# A nanobody on a DUF2507 domain

The starting design is a nanobody that rests its three binding loops, CDR1, CDR2 and CDR3, against a DUF2507 domain-containing protein from Marinilactibacillus. None of these binders has been made or assayed: structures and binding outcomes alike are predictions.

Target: MAEELPKNASLDAILLLRDQLLENLLGEEIDDILYWAGKELARQKHAHSVNDLPAMFDLFSFGTLTLENQRKHKLEYRLTGEVVEERLNHHSSASFALETGYLAQQLQVIDQIYTEAIYEVKVRKKEVWITVQSDPKEPLS

Starting nanobody: QVQLQESGGGLVQPGGSLRLSCAASGSDFELYQMGWYRQPPGKQREWVATINSRGIARYADSVKGRFAISRDNAKNTVYLQMNDLKPEDTAVYYCNAADYTTQSWGQGTQVTVSS

Modelled complex:
Amino acid sequence: MAEELPKNASLDAILLLRDQLLENLLGEEIDDILYWAGKELARQKHAHSVNDLPAMFDLFSFGTLTLENQRKHKLEYRLTGEVVEERLNHHSSASFALETGYLAQQLQVIDQIYTEAIYEVKVRKKEVWITVQSDPKEPLS
Amino acid sequence: QVQLQESGGGLVQPGGSLRLSCAASGSDFELYQMGWYRQPPGKQREWVATINSRGIARYADSVKGRFAISRDNAKNTVYLQMNDLKPEDTAVYYCNAADYTTQSWGQGTQVTVSS
């Protein structure tokens, strides 16, 4: 028996803006554009320590960020939580490039090493994996 | 789990200098990002400087050119050299140690800059 329950208005706004409006507006270029926008957001909303990053992800409703593997120049993060699950429930090809670019830029500034990142969606598990790769031999632009 | 102990705080006149030290106990000091934060009277704690595990420092705009952070991995110690101190630098200064999953804070040391 289903009842009409109050919905989380903030989550509905996220779904509308991120997974409907921006998708319609940006089309096939959404990942490239949002990756860059994530880097710009990071420049405006600085993390000062690597431990600030999970809290900032919560603040921006990006999801719950967990470091799963750490190597010298490679980090593997898992992004989970209600926001991620609902976005993927409603749009299995939802873009997480904004989150990915934000993370890459924050880590580049914190670590002072050239850094890029990619994401992969695990649709059945309702989670996102973000692989961050750094290269100390590349100059920072 | 690392324990941090700050020292070097005190009262100083405007234009003066002070050096803060933060001794860390525990293993793997060289793997931590070390930092200094401060809490001015009646204000929120704010970032001052960090130095990563490779020795590269970053500074808040308000202290660039006046403060220098450094680390001595052999002594498990991080320093903050504060020059040209101003009344707005008055705060409790906290040492921070962080890796990607955990962080630790010191108890704080008071710095007061007044004429």
């Amino acid at each position: 028996m289903a009842e009409e329950l109050p919905k989380n208005a903030s989550l509905d706004a996220i779904l509308l803006l991120r997974d409907q409006l921006l998708e319609n507006l940006l089309g096939e270029e959404i990942d490239d554009i949002l990756y860059w926008a994530g880097k710009e957001l990071a420049r405006q909303k600085h993390a000062h320590s690597v431990n600030d990053l999970p809290a900032m992800f919560d603040l921006f409703s990006f999801g719950t960020l967990t470091l799963e593997n750490q190597r010298k120049h490679k980090l593997e993060y898992r992004l989970t939580g209600e926001v991620v699950e609902e976005r993927l429930n409603h749009h299995s090809s939802a873009s997480f490039a904004l989150e990915t670019g934000y993370l890459a830029q924050q880590l580049q500034v914190i670590d002072q090493i050239y850094t890029e990142a990619i994401y992969e969606v695990k649709v059945r598990k309702k989670e996102v994996w973000i692989t961050v790769q750094s290269d100390p031999k590349e100059p920072l632009s | 789990q690392v324990q941090l102990q700050e020292s070097g705080g005190g009262l100083v006149q405007p234009g003066g200098s002070l050096r803060l030290s933060c001794a860390a106990s525990g293993s793997d000091f060289e793997l931590y990002q070390m930092g200094w934060y401060r809490q001015p009277p009646g204000k929120q704690r704010e970032w001052v400087a960090t130095i990563n595990s490779r020795g590269i420092a970053r500074y808040a705009d308000s202290v660039k050119g006046r403060f220098a952070i450094s680390r001595d991995n052999a002594k498990n110690t991080v320093y903050l050299q504060m020059n040209d101190l101003k009344p707005e630098d008055t705060a409790v200064y906290y040492c921070n140690a962080a890796d990607y999953t955990t962080q630790s804070w010191g108890q704080g040391t008071q710095v007061t800059v007044s004429s």

Numbering runs sequentially along each chain, without an antibody scheme.

In CDR3, Tyr100 lies against the target's Val50, Leu67, Gln70 and Leu75 and hydrogen-bonds to Asp111. Thr101 touches target Leu67, while Asp99 and Gln103 meet target Asn51. In CDR2, Asn52, Arg54, Ile56 and Arg58 line the target's stretch from Val109 to Ile113, where a helix runs into a loop. Gln33 of CDR1 hydrogen-bonds to target Ser49, and framework Trp47 rests on target His48.

Every substitution is in the nanobody, and each mutant is built on the running best and compared with it.

## CDR3 beside the target's Asn51

What does Gln103→Glu do? By the model, this mutant is about as likely to bind as the start, which remains the running best. Glutamate leans on target Asn51 just as glutamine does, so a negative charge at this side-chain length seems to matter little.

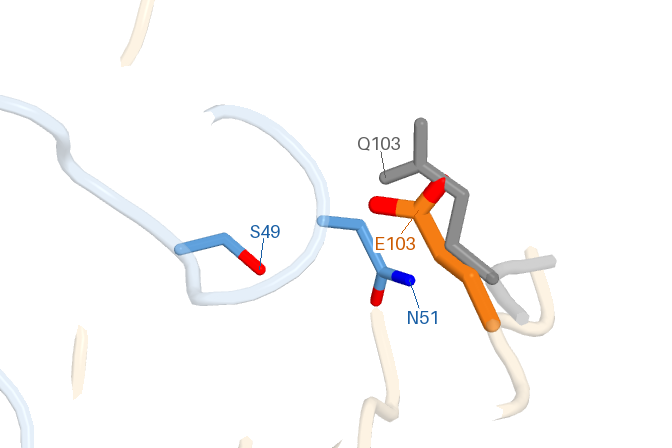
Gln103→Glu beside target Ser49 and Asn51, with the old side chain gray, the new one orange and target residues blue. These views use one predicted model apiece and draw its polar contacts as dashes; the description keeps to bonds found in a majority of the models.

How about Asp99→Tyr/Gln103→Ser? The model finds this mutant far less likely to bind, and it is dropped. Before the change, the backbone of Asp99 hydrogen-bonds to target Asn51 and Gln103 rests on the same residue. Afterward, no reliable placement emerges. The bulky ring or the shortened neighbor could be responsible.

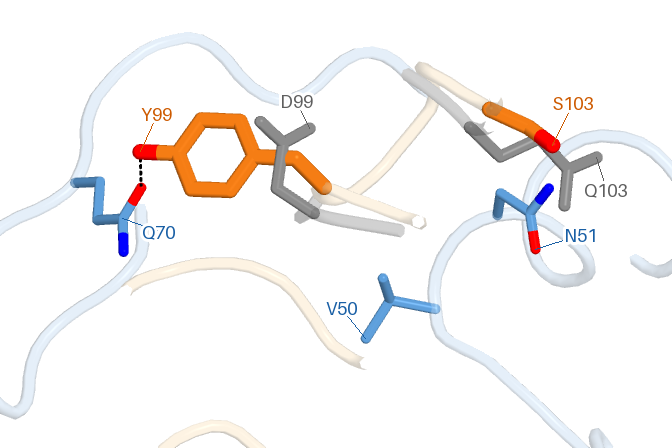
Asp99→Tyr/Gln103→Ser with target Val50, Asn51 and Gln70.

And Asp99→Leu on its own? It too is far less likely to bind, by the model, with no dependable pose, so the start stays. Leucine has the same backbone groups as aspartate, so the old bond to target Asn51 does not explain this. Perhaps a sizable hydrophobic side chain here disturbs the shape of CDR3.

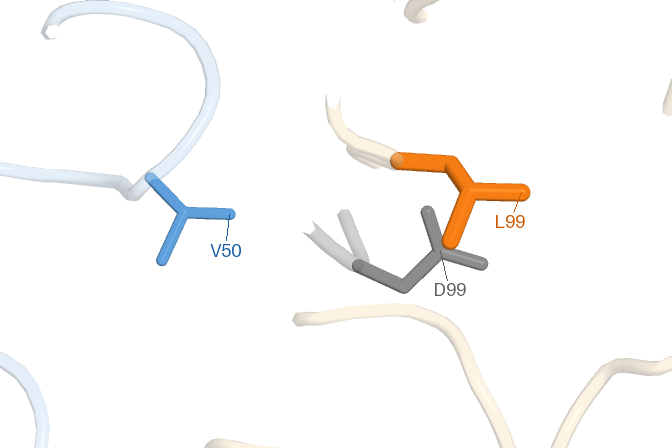
Asp99→Leu near target Val50.

## CDR2 and CDR3 across the site

What happens with Arg54→Asn/Asp99→Ile? Predicted binding becomes far less likely, and the mutant is set aside without a settled pose. Arg54 normally hydrogen-bonds to the backbone of target Asp111 and Gln112 and lies on Ile113, a reach asparagine may lack. But isoleucine resembles the leucine just tried at 99, so we cannot blame position 54.

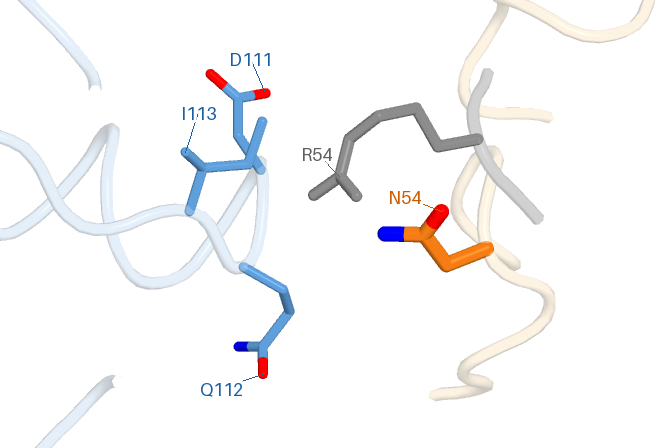
Arg54→Asn with target Asp111, Gln112 and Ile113.

Where does Arg58→Pro/Tyr100→Asp take us? To a mutant the model considers far less likely to bind and cannot place with confidence; the start holds. Arg58 had rested on target Val109 and Gln112, and Tyr100 on the patch around Val50, Leu67 and Leu75. Proline constrains the backbone, while aspartate brings charge to a largely greasy surface. Either could do harm.

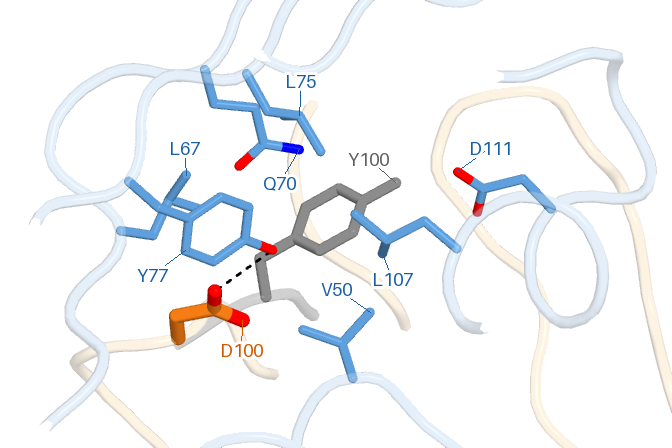
Tyr100→Asp among target Val50, Leu67, Gln70, Leu75, Tyr77, Leu107 and Asp111.

What about Gln103→Asp? This mutant is more likely to bind, by the model, and becomes the running best. The side chain still rests on target Asn51, so the contacts offer no clear reason. Since glutamate changes little, charge alone is an unlikely answer; the shorter side chain may hold its carboxylate in a better spot.

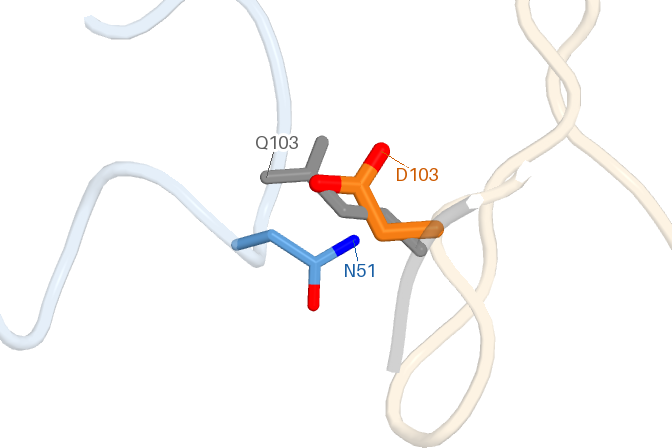
Gln103→Asp beside target Asn51.

## CDR2 along the target's helix end

How does Asn52→Arg/Arg54→Leu fare? The model rates it far less likely to bind and finds no convincing pose, so it is discarded. In the running best, Asn52 hydrogen-bonds to the backbone of target Asp111, and Arg54 to that of Gln112. Leucine's side chain cannot make such a bond, and arginine may be too long for position 52, though the pairing leaves the cause open.

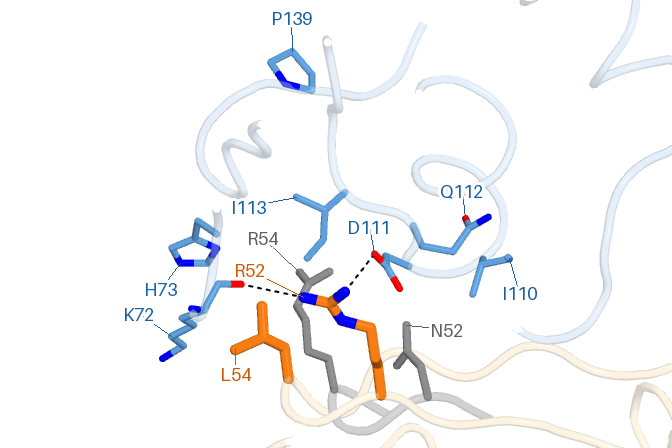
Asn52→Arg/Arg54→Leu with target Lys72, His73, Ile110, Asp111, Gln112, Ile113 and Pro139.

What follows from Ile56→Gly? The mutant is more likely to bind in the model and takes over as the running best. Isoleucine packs against target Gln112, which glycine only grazes, but the nanobody's Asn52 gains a hydrogen bond to the backbone of target Ile110. Less bulk, or more flexibility, may let CDR2 settle against the helix end, where backbone carbonyls typically lack partners.

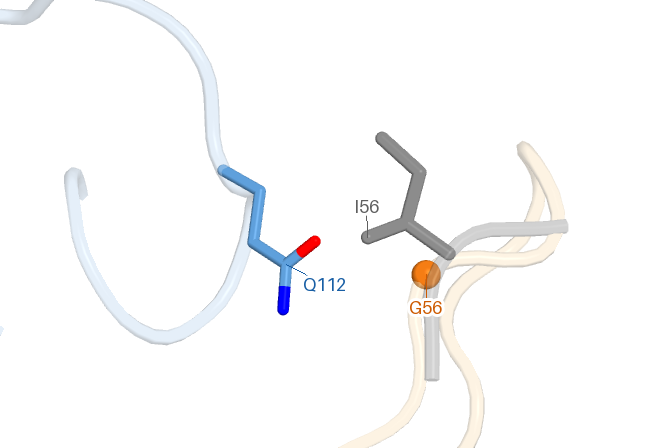
Ile56→Gly next to target Gln112.

## The loops around the target's Val50 and Asp111

What comes of Gln33→Tyr/Thr102→Arg? By the model, binding is more likely, and both substitutions are carried forward. Gln33 by now only brushes target His48, Ser49 and Ile110. Tyrosine lies against Val50, Ile110 and Asp111 and hydrogen-bonds to Asp111, its ring suiting the hydrophobic residues and its hydroxyl the acid.

At 102, threonine's backbone bond to target Asn51 gives way to a faint touch from arginine. Elsewhere, the nanobody's Asp103 gains a hydrogen bond to Asn51, and its Thr50 gains one to the backbone of target His48. Tyrosine is the tempting explanation, but this mutant does not isolate it.

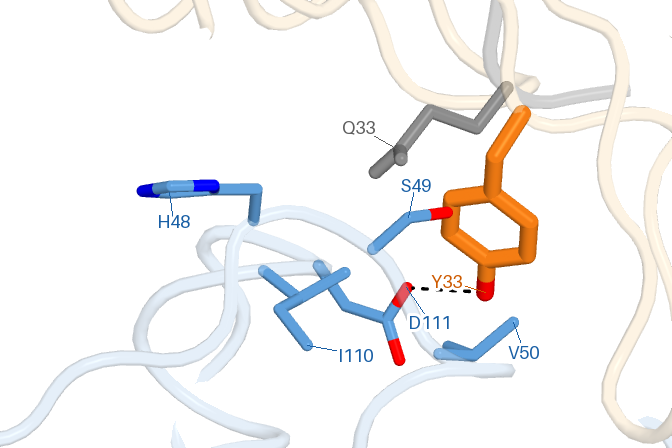
Gln33→Tyr with target His48, Ser49, Val50, Ile110 and Asp111.

What would you expect of Thr50→Phe/Tyr100→Leu? The prediction is a mutant far less likely to bind, with no trustworthy pose, and it is not kept. Phenylalanine may crowd target His48, whose backbone Thr50 had bonded to. Leucine is greasy but may cover target Val50, Leu67, Gln70 and Leu75 less well than a flat ring. The two effects cannot be separated.

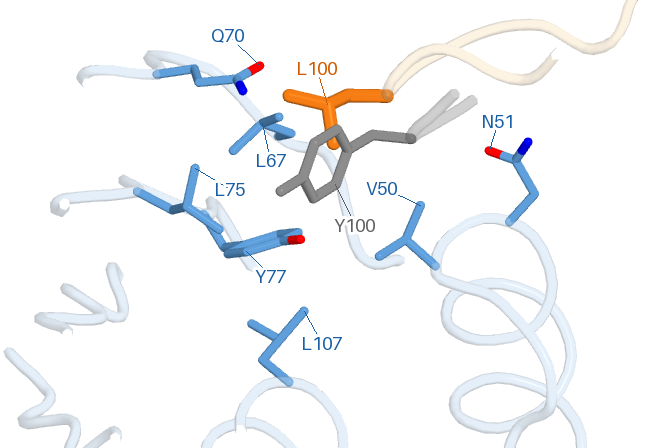
Tyr100→Leu among target Val50, Asn51, Leu67, Gln70, Leu75, Tyr77 and Leu107.

And Asp99→Thr? The modelled likelihood of binding is essentially unchanged, so Asp99 stays. Both residues make only glancing contact with target Val50 and Asn51, and the negative charge appears dispensable. Set beside the mutants carrying tyrosine, leucine or isoleucine, this suggests a preference for small polar residues, although those were made on an earlier design.

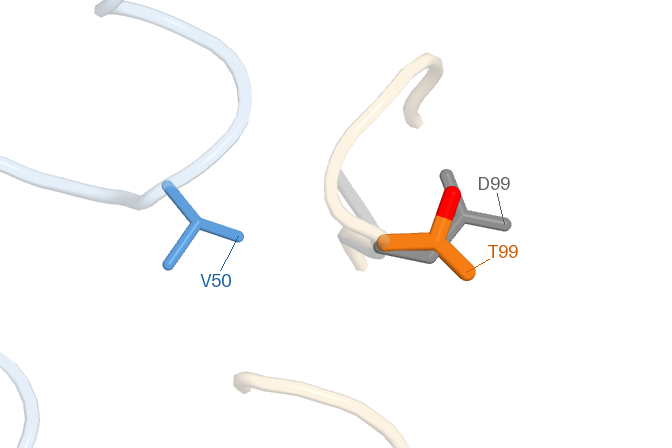
Asp99→Thr near target Val50.

What does Arg58→Asn/Tyr100→Phe bring? The model finds it about as likely to bind, and the running best stands. Arg58 now hydrogen-bonds to the backbone of target Ala47 and His48 and rests on Val109; asparagine instead bonds to the Val109 backbone and to Gln112. Phenylalanine keeps tyrosine's packing on target Val50, Leu67, Gln70 and Leu75. Unless the substitutions offset each other, the ring seems to matter more here than the hydroxyl.

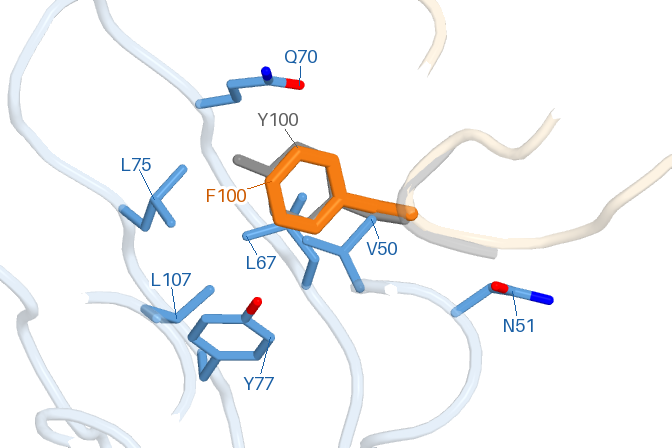
Tyr100→Phe among target Val50, Asn51, Leu67, Gln70, Leu75, Tyr77 and Leu107.

## CDR2 and CDR1 between the target's His48 and Asp111

How does Asn52→Ser/Arg58→Leu compare? It is neither more nor less likely to bind, by the model, and is not adopted. Serine bonds to target Asp111, replacing asparagine's bonds to the Ile110 and Asp111 backbone. Leucine keeps the contact with target Val109 but loses the bonds to Ala47 and His48.

The nanobody's Ala57 also loses its backbone bond to target Gln112. Meanwhile, its Thr50 packs against target His48, and its Arg54 gains a hydrogen bond to target His73 and a salt bridge with Asp111. Gains and losses plausibly cancel.

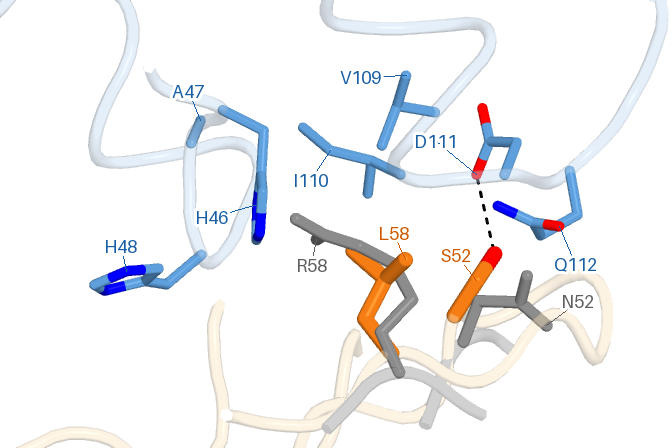
Asn52→Ser/Arg58→Leu with target His46, Ala47, His48, Val109, Ile110, Asp111 and Gln112.

What is the effect of Thr50→Gly/Ser53→Thr? The model makes this mutant more likely to bind, and it becomes the running best. Glycine gives up threonine's bond to the backbone of target His48 and has no lasting target contact, nor does either residue at 53. The contacts do not explain the gain. Extra room at 50 is one possibility, but either substitution may contribute.

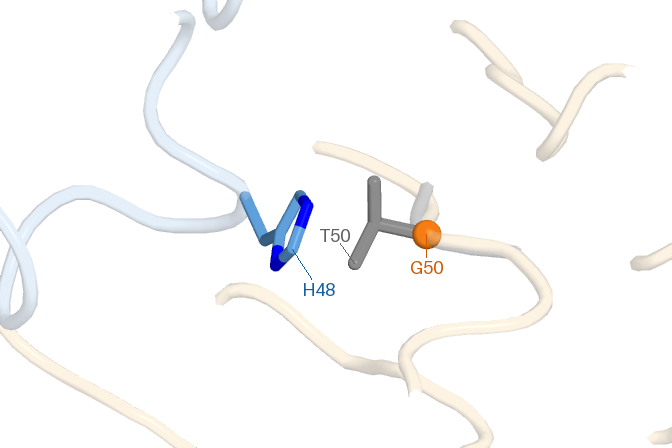
Thr50→Gly near target His48.

What happens with Tyr33→Phe? This mutant is less likely to bind, by the model, so tyrosine is retained. The ring still lies on target Val50, Ile110 and Asp111, but its hydrogen bond to Asp111 is gone. The nanobody's Ala98 also loses contact with target Asn51. New bonds from Tyr100 to target Asp111, and from the backbones of Asp99 and Arg102 to Asn51, do not make up the difference. Since only a hydroxyl is removed, its bond probably matters.

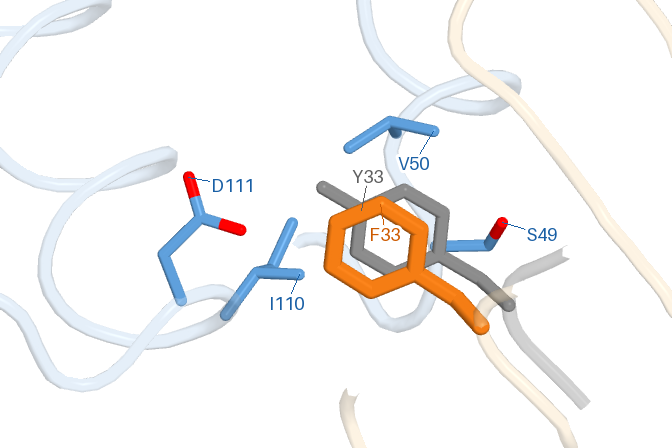
Tyr33→Phe with target Ser49, Val50, Ile110 and Asp111.

## The whole interface

The best design overall carries Gln33→Tyr/Thr50→Gly/Ser53→Thr/Ile56→Gly/Thr102→Arg/Gln103→Asp. By the model, it is far more likely to bind than the start, and its interface is predicted with confidence.

Final nanobody: QVQLQESGGGLVQPGGSLRLSCAASGSDFELYYMGWYRQPPGKQREWVAGINTRGGARYADSVKGRFAISRDNAKNTVYLQMNDLKPEDTAVYYCNAADYTRDSWGQGTQVTVSS

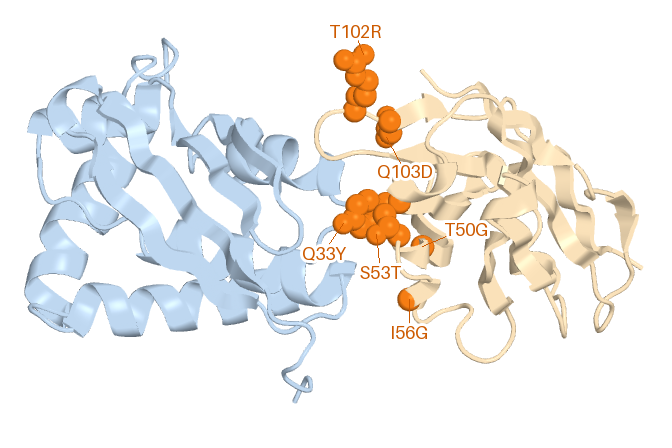
The final complex, with the target pale blue, the nanobody pale orange and side chains that differ from the start as orange spheres.

So what does this target want? The predictions favor two aromatic rings in the binder: tyrosine at 33, covering target Val50 and Ile110 while bonding to Asp111, and tyrosine or apparently phenylalanine at 100, over target Val50, Leu67 and Leu75. They favor a short acid, Asp103, beside target Asn51.

In CDR2, they favor glycine at 56 and a compact hydrogen-bonding residue at 52, facing target Ile110 and Asp111. Gly50 and Thr53 are supported only as a pair. Arg54 on target Ile113, the Ala57 backbone at target Gln112, Arg58 near target Val109 and Trp47 on target His48 complete the contact, with 58 seemingly open to asparagine or leucine.

The predictions argue against large hydrophobic residues at 99 and against removing the hydroxyl at 33. They also caution against a nonaromatic residue at 100, bulk at 50 or 52, proline at 58 and replacing Arg54, though each of these appears only alongside another substitution.